Designing a minibinder for a YahF/FdrA-like protein

This site on a YahF/FdrA-like protein from Gammaproteobacteria poses a mixed chemical problem. Its helices place nonpolar side chains among charged ones, and beside them runs an extended stretch of chain. A binder has to cover the greasy surface without stranding polar groups away from water.

Target sequence: MRRGNIGIVGASGTGSQELSVRIHEFGGGVSQLIGTGGRDLSEKIGGLMMLDAIGMLENDPQTEIIALISKPPAPAVARKVLERARACRKPVVVCFLGRVETPVDEQGLQFARGSKEAALKAVMLSGVKQEISTCIRLTSR

Starting binder, 76 residues: RRIYRFRAEGPDFDGDAFYFAADRTLFFLPDDPDDNTVFPFPFPDFPDTLAPGDEVDVEAVYNGRIYPLRIRRLRR

This is the structural model for those sequences.
């Protein structure tokens, strides 16, 4: 049996579980799920656990894609987390639940509004191929 | 890797759509939080250069059913 290659760092227990389930449903697999606690991204705590967990997954040979999921962080903490994600050698998908607007995607750094979108992006980055017989076409105007 | 976001709506579907340009595939994600279906459609000819607000109409065939959909480019 082969383990998955998507590592999750979650500062939301419910969000982390949903993300893991969606990744599986979309044909991907999780290497590790690191929970940091719901208050990690508060101004007072400053995202210390998430920053450390990103480093752990960056150095994990089983993890090829990193997905972050949390409640909305304090603004200064969001900047720190995004700076760390930009510097990461592995692709990162960031999901700050409850935000309507997301930043523009960058090379190696993608954003998602919810767990379904985050899972889809992580699975597609992991190289899973979708083998479903479908067809679609533009309709004439 | 560029990903374009759309809103998709039709008589039997409301949800978001994402075009993964590298994979040339359009994915539909239903709004219903309990509906975990992913609808992938390989679509090499999809006009991924649409400006925000632009719309196209498509017919998607899934499980033998035809889903007419209007797809609108979103800002992000």
């Amino acid at each position: 049996m082969r383990r998955g290659n998507i590592g999750i760092v979650g500062a939301s227990g419910t969000g982390s579980q949903e993300l893991s389930v969606r990744i599986h449903e979309f044909g991907g697999g999780v290497s590790q799920l690191i929970g940091t606690g719901g208050r990690d991204l508060s101004e007072k705590i400053g995202g210390l656990m998430m920053l450390d967990a990103i480093g752990m997954l960056e150095n994990d040979p089983q993890t090829e894609i990193i997905a972050l999921i949390s409640k909305p962080p304090a603004p200064a903490v969001a900047r720190k987390v995004l700076e760390r994600a930009r510097a990461c050698r592995k692709p990162v998908v960031v999901c700050f639940l409850g935000r309507v607007e997301t930043p523009v995607d960058e090379q190696g750094l993608q954003f998602a509004r919810g767990s379904k979108e985050a899972a889809l992006k992580a699975v597609m980055l992991s190289g899973v191929k979708q083998e479903i017989s479908t067809c679609i076409r533009l309709t004439s105007r | 890797r560029r990903i374009y976001r759309f809103r998709a709506e039709g008589p039997d579907f409301d949800g978001d759509a994402f075009y993964f340009a590298a994979d040339r595939t359009l994915f539909f994600l239903p709004d219903d939080p309990d509906d975990n279906t992913v609808f992938p459609f390989p679509f090499p000819d999809f006009p991924d250069t649409l400006a925000p607000g632009d719309e196209v109409d498509v017919e998607a065939v899934y499980n033998g059913r035809i889903y007419p959909l209007r797809i609108r480019r979103l800002r992000r």

At the start, binder F20, F27 and L29 cover the target helix that runs through K116, L120 and M124, while binder strand 5 pairs with the backbone of target C135, R137 and T139. Mutations are always in the binder, and any residue numbered above 76 is the target's. Each trial alters the working design, meaning the best so far. Every structure and every effect on binding here is computed, not measured.

1. Up, down or flat: how do E59D and A60F affect predicted binding? Result: Flat, so neither is kept. On strand 5, binder E59 has a backbone hydrogen bond and a salt bridge to target R137, whereas D59 makes these with T139 and R141, respectively. Position 60 moves from target I136 to L138. The strand seems to slip along the target, trading contacts for similar ones.

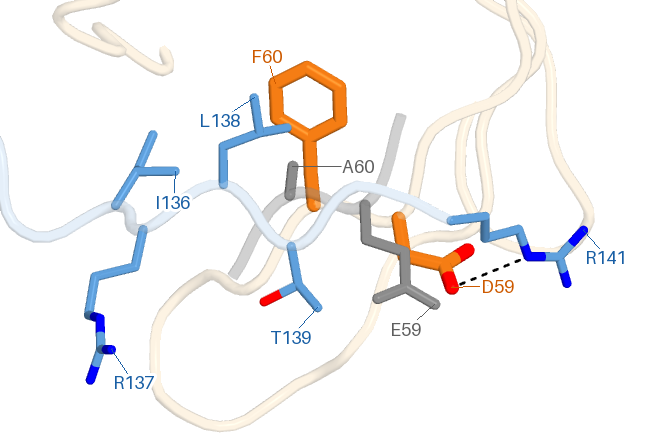
E59D and A60F near target I136, R137, L138, T139 and R141, with the old binder laid onto the new pose, old side chains gray, new ones orange and target residues blue. In every panel, a dashed line is a polar contact in that particular model; the text counts only contacts that most of the models share.

2. Are R1D, F18S and F27M predicted to disrupt association with the target? Result: Yes, and they are dropped. Binder R1 is peripheral, but F18 lies against target E117, and F27 covers L120, M124 and Q130. The variant cannot be placed reliably, so blaming the loss of two rings from the helix face is only an inference.

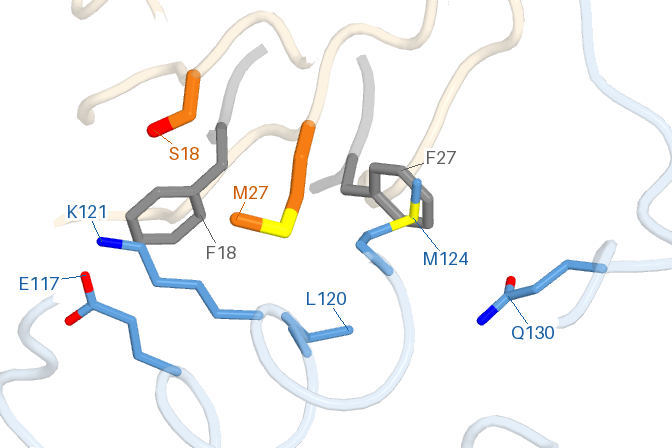
F27M and F18S with target E117, L120, K121, M124 and Q130.

3. Would a variant with T25I, Y62W and R76N bind less well than the working design? Result: No, it is predicted to bind better, and all three are carried forward. Binder I25 brings a nonpolar group to the edge of target M124 and I132. W62 rests on target T134, which the smaller tyrosine only grazes, while N76 gives up the arginine's contacts with T102 and V104. Added nonpolar coverage may outweigh that loss.

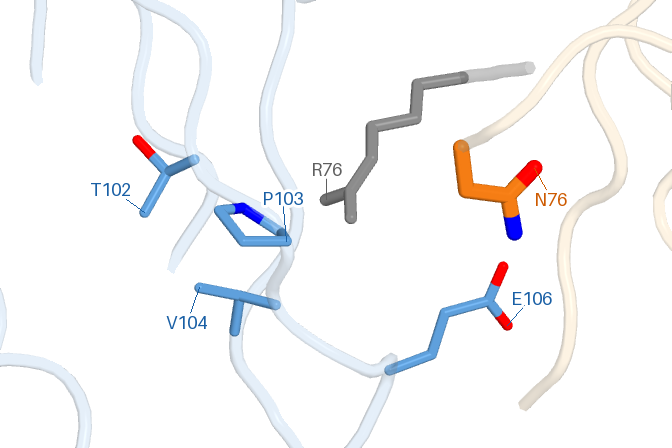
R76N with target T102, P103, V104 and E106.

4. At a best estimate, do R1Q and P40A strengthen, weaken or preserve binding? Result: They strengthen it greatly, by this prediction, and both are kept. On strand 4, binder P40 touches target I132 and hydrogen-bonds to T134, whereas A40 pairs backbone to backbone with S133. Alanine has the amide hydrogen that proline lacks, which may suit strand pairing. Q1 makes no lasting contact, and binder R5 gains a salt bridge to target E117, so the credit cannot go to alanine alone.

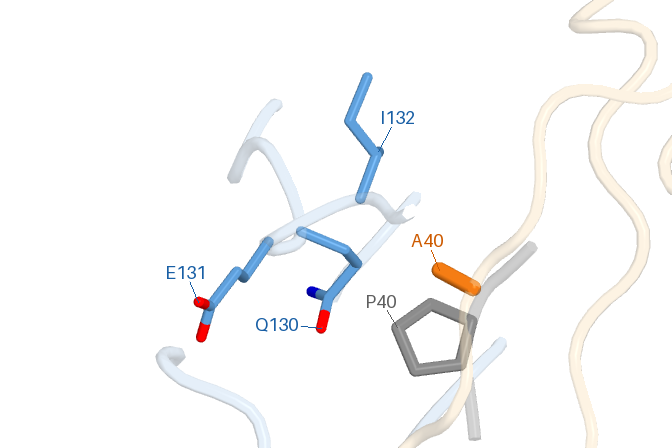
P40A with target Q130, E131 and I132.

5. Good or bad for predicted binding: F18I with N36F? Result: Very bad, and both are discarded. Binder F18 lies across target E117 and L120, while N36 hydrogen-bonds to target R22 and touches target E25. No dependable model of the variant emerges. Isoleucine may cover the helix less well, and phenylalanine cannot supply the side-chain hydrogen bond.

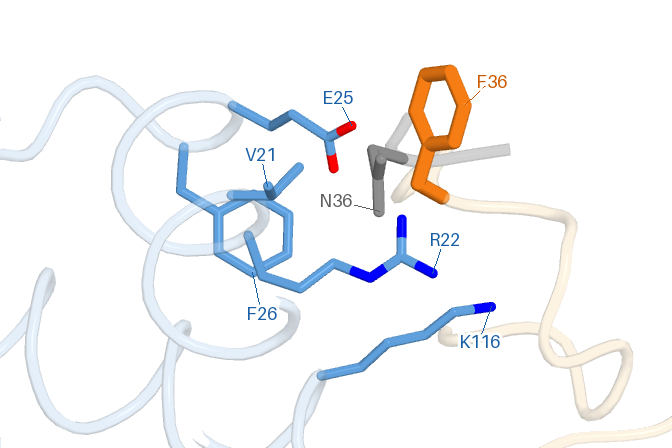
N36F with target V21, R22, E25, F26 and K116.

6. Does predicted binding go up, go down or stay flat with P30L, D31E and D57E? Result: Sharply down, so the working design stands. Binder positions 30 and 57 keep their backbone bonds to target K116 and T139, and position 31 loses only a glancing touch. Elsewhere, binder F18, F28 and L29 lose contact with target L120, I136 and F26, respectively. Perhaps the rigid proline helps hold strand 3 in position.

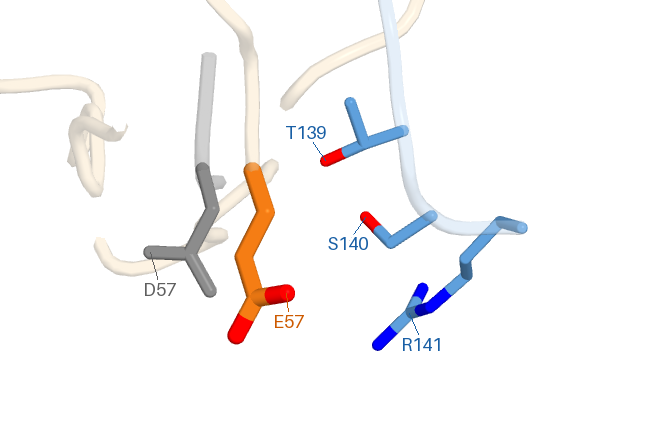
D57E with target T139, S140 and R141.

7. Do P47L and D57L disrupt the modelled association? Result: Yes, severely, and neither is kept. Binder L57 retains the backbone bonds to target T139, but L47 loses the proline's contact with L138, and nearby F43 leaves I136 and R137. The binder loop may need proline's shape to fit this largely nonpolar stretch.

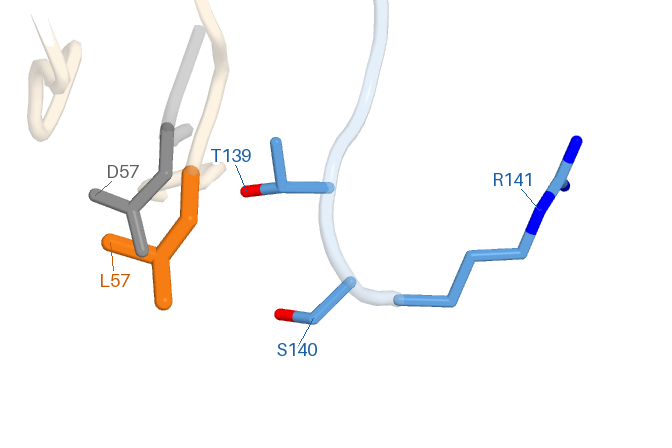
D57L with target T139, S140 and R141.

8. Would P30A, N36D and E59R leave the binder holding the target less well? Result: Yes, far less well in the prediction, and they are dropped. Binder D36 turns a hydrogen bond with target R22 into a salt bridge, but A30 loses the backbone bond to K116. R59 loses both the backbone pairing and the salt bridge with target R137, plausibly because two arginines repel.

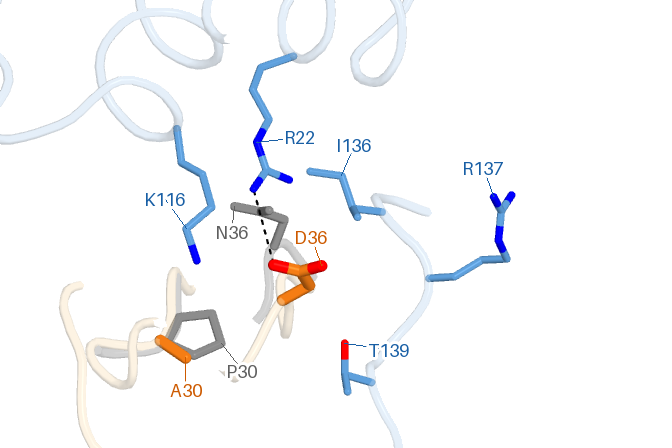
N36D and P30A with target R22, K116, I136, R137 and T139, the old binder laid onto the new pose.

9. Are P42H and N63R expected to strengthen, weaken or preserve binding? Result: They strengthen it greatly, by this estimate, and both join the working design. Binder P42 leans on target I132, whereas H42 pairs with the backbone of S133. N63 has no steady partner, but the longer, positive R63 forms a salt bridge with target E131. Binder V61 and W62 also gain contacts with S133 and E131, respectively. A freed backbone and a matched charge may together secure this target loop.

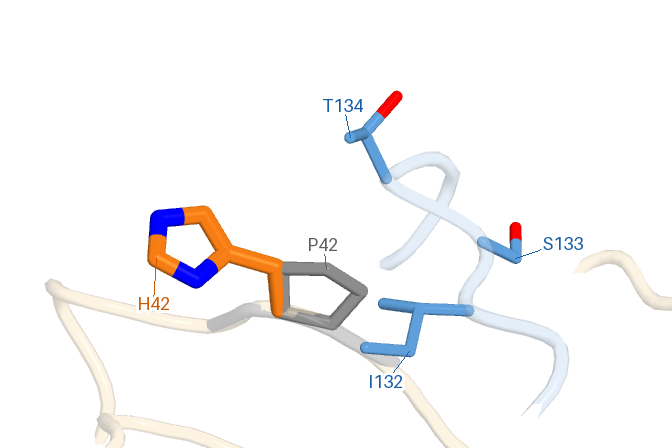
P42H with target I132, S133 and T134.

10. Are F28M and F41R good or bad for predicted binding? Result: Very bad, so both phenylalanines stay. Binder F28 and F41 both meet target I136, and F41 also covers S133 and C135. M28 has no lasting contact, and R41 merely brushes I132. Flexible or charged side chains appear to be poor substitutes for rings on this mostly nonpolar patch.

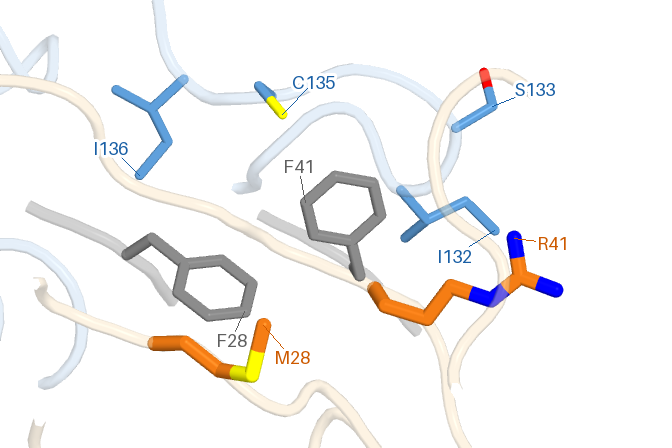
F41R and F28M with target I132, S133, C135 and I136.

11. Up, down or flat: where do F20S and H42P take predicted binding? Result: Far down, and neither is kept. Binder F20 spans target L120, K121 and M124, while the small S20 scarcely reaches M124. Restoring proline at 42 removes the backbone bond to target S133, and the salt bridge from binder R63 to E131 goes too. Either mutation could account for the fall.

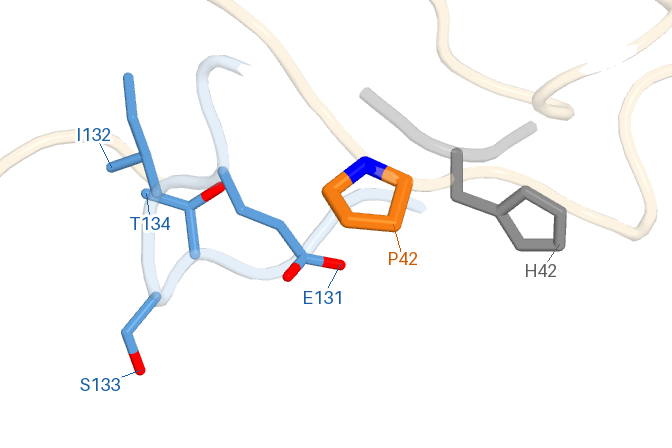
H42P with target E131, I132, S133 and T134.

12. Is association predicted to be disrupted by P30D and V58L? Result: Yes, severely, and the pair is discarded. Binder D30 keeps the backbone bond to target K116. V58 touches both I136 and L138, but L58 touches only I136. The binder's terminal N76, which in the current working design hydrogen-bonds to target T102 and R113, loses those bonds. Valine's preference for strands and proline's rigidity may both matter.

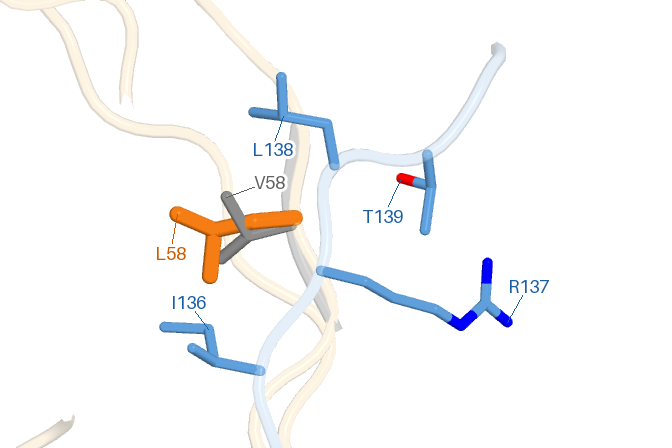
V58L with target I136, R137, L138 and T139.

13. Would a variant carrying P30E and A60P bind less well than the working design? Result: Yes, it is predicted to bind far less well and is set aside. Both positions keep their partners, target K116 and I136, so the local contacts do not explain the drop. Farther away, binder R5, R75 and N76 lose hydrogen bonds. Proline may strain strand 5, and the proline at 30 is once again missing.

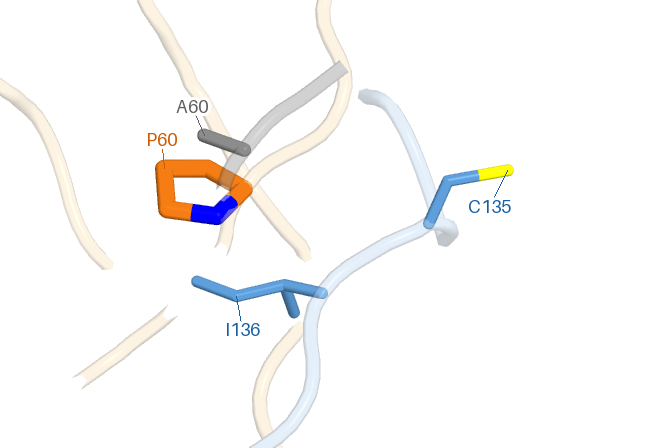
A60P with target C135 and I136.

14. What is the best estimate for D45Q, A60F and R63K: binding strengthened, weakened or preserved? Result: Weakened, by this prediction, so none is kept. Binder position 45 stays at the margin of target L138, and 60 stays against I136. K63 loses the salt bridge to target E131, and binder V61 loses its bond to S133. Since A60F is tolerated alongside E59D in trial 1, the shorter reach of lysine is the likelier cause, though it is not isolated.

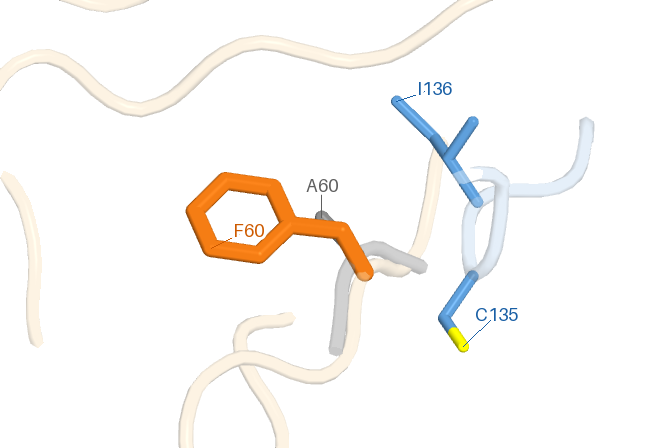
A60F with target C135 and I136.

15. Good or bad for computed binding: L26E with V61K? Result: Very bad, and the working design is unchanged. Binder L26 only grazes target I136, but V61 bonds to S133 and both pairs with and rests against C135. The variant's placement is too uncertain to read. Putting charges at two nonpolar strand positions may upset the binder's fold or its pairing with the target.

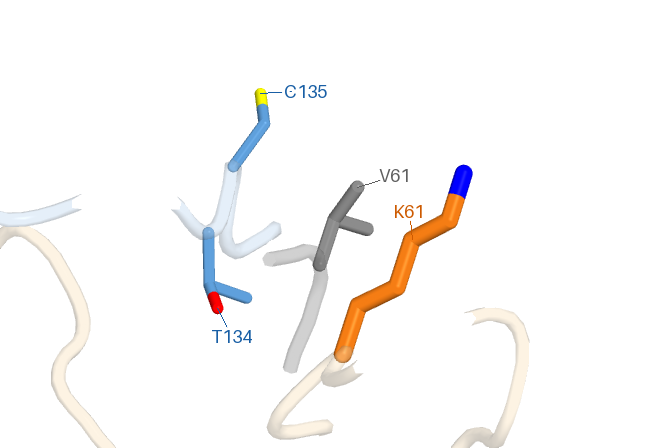
V61K with target T134 and C135.

16. With I3W, V38H and R63K, is predicted binding up, down or flat? Result: Steeply down, and all are dropped. Binder W3 keeps the contact with target K121 and adds hydrogen bonds to D105 and Q110, while H38 touches target F26 as valine does. K63 again fails to bridge to E131, and binder V61 again loses its bond to S133. The new hydrogen bonds apparently do not repay the costs.

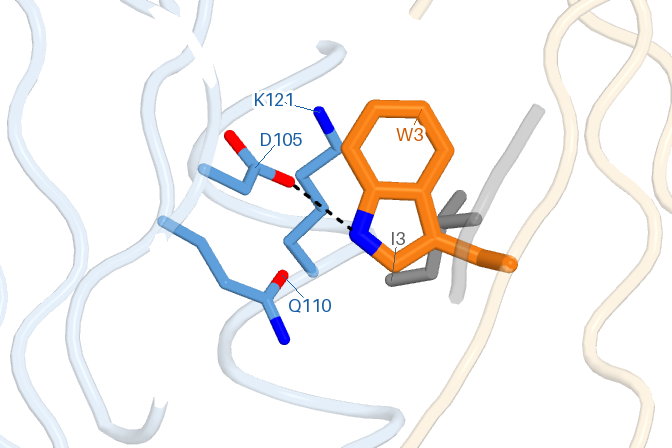
I3W with target D105, Q110 and K121.

17. Do F20I, F27Y and A60D disrupt the predicted association? Result: Yes, severely, and none is carried forward. Binder F20 and F27 share target L120 and M124, and A60 sits against I136. There is no trustworthy structure for the variant, but each mutation shrinks a nonpolar side chain or adds polarity beside greasy target surface, which may explain the loss.

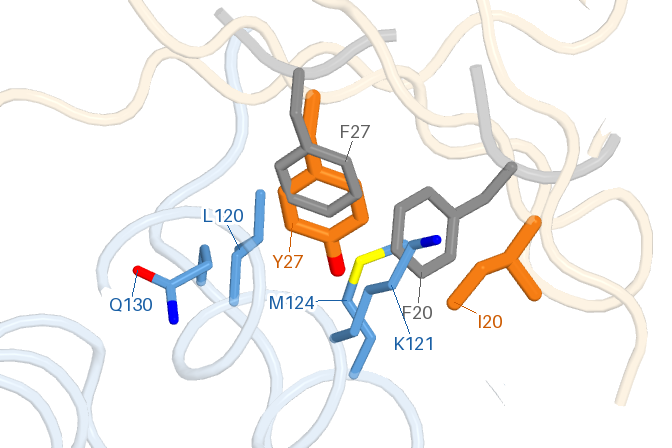
F27Y and F20I with target L120, K121, M124 and Q130.

18. Would F27Y, F41Y and W62F make the design bind less well? Result: Yes, it is predicted to bind less well, so they are not kept. Binder Y41 retains the phenylalanine's contacts, and Y27 keeps target L120 and M124 but loses Q130. F62 loses the tryptophan's hold on E131 and S133, and the salt bridge from binder R63 disappears. The larger ring may support that neighboring charge pair.

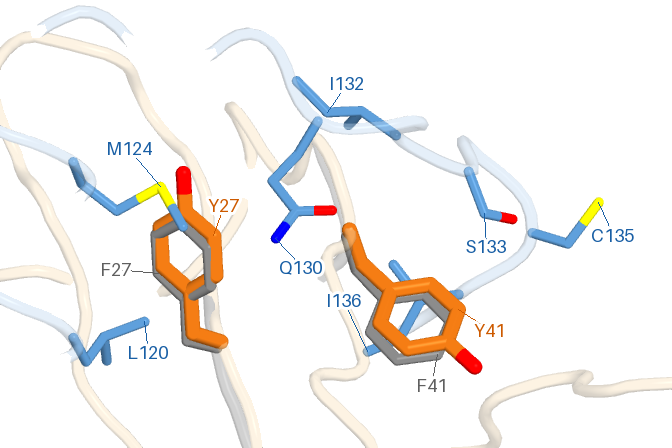
F41Y and F27Y with target L120, M124, Q130, S133, C135 and I136.

19. Should D32H, E59A and A60S be expected to strengthen, weaken or preserve binding? Result: They weaken it greatly, by this estimate, and are discarded. Binder H32 loses the backbone bond to target K116. A59 still pairs with the backbone of R137 but cannot form the salt bridge, and S60 sets a hydroxyl beside I136. Removing two acids near positive target residues probably contributes.

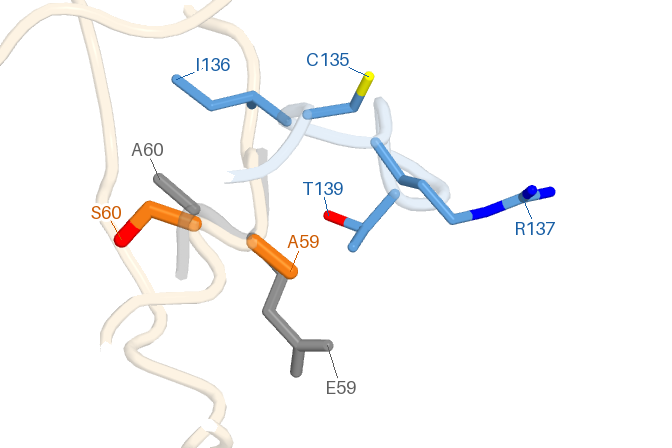
E59A and A60S with target C135, I136, R137 and T139.

The best design overall comes from trial 9. It carries R1Q, T25I, P40A, P42H, Y62W, N63R and R76N, has a confidently modelled interface, and is predicted to bind far better than the starting binder.

Final binder: QRIYRFRAEGPDFDGDAFYFAADRILFFLPDDPDDNTVFAFHFPDFPDTLAPGDEVDVEAVWRGRIYPLRIRRLRN

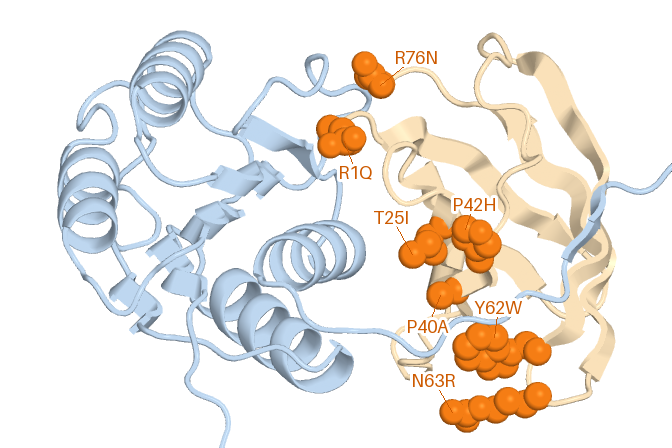
The whole final complex, with the target pale blue, the binder pale orange and side chains that differ from the start as orange spheres.

The predictions favor a binder that offers backbone hydrogen bonds along the target's extended segment. Binder A40 and H42 pair with target S133, while V61, E59 and D57 pair with C135, R137 and T139. Both large gains include replacing a proline on strand 4, though each comes with a second mutation. Matched charges accompany this pairing: an acid at binder 59 for target R137, and arginine in preference to lysine at 63 for E131, with the broad ring of W62 alongside.

They also favor nonpolar cover on two patches. Binder F20 and F27 lie over target L120 and M124, flanked by F18 and L29, while binder F28, F41, F43, P47 and V58 gather around I136 and L138.

The changes to avoid, by these predictions, are small or charged replacements for those rings, charges at the nonpolar strand positions, and proline within the pairing strands. Binder P30 and P47 are best left alone, since every variant that replaces either fares far worse. All of these mutations are tested in groups, so each preference for a single position remains an inference.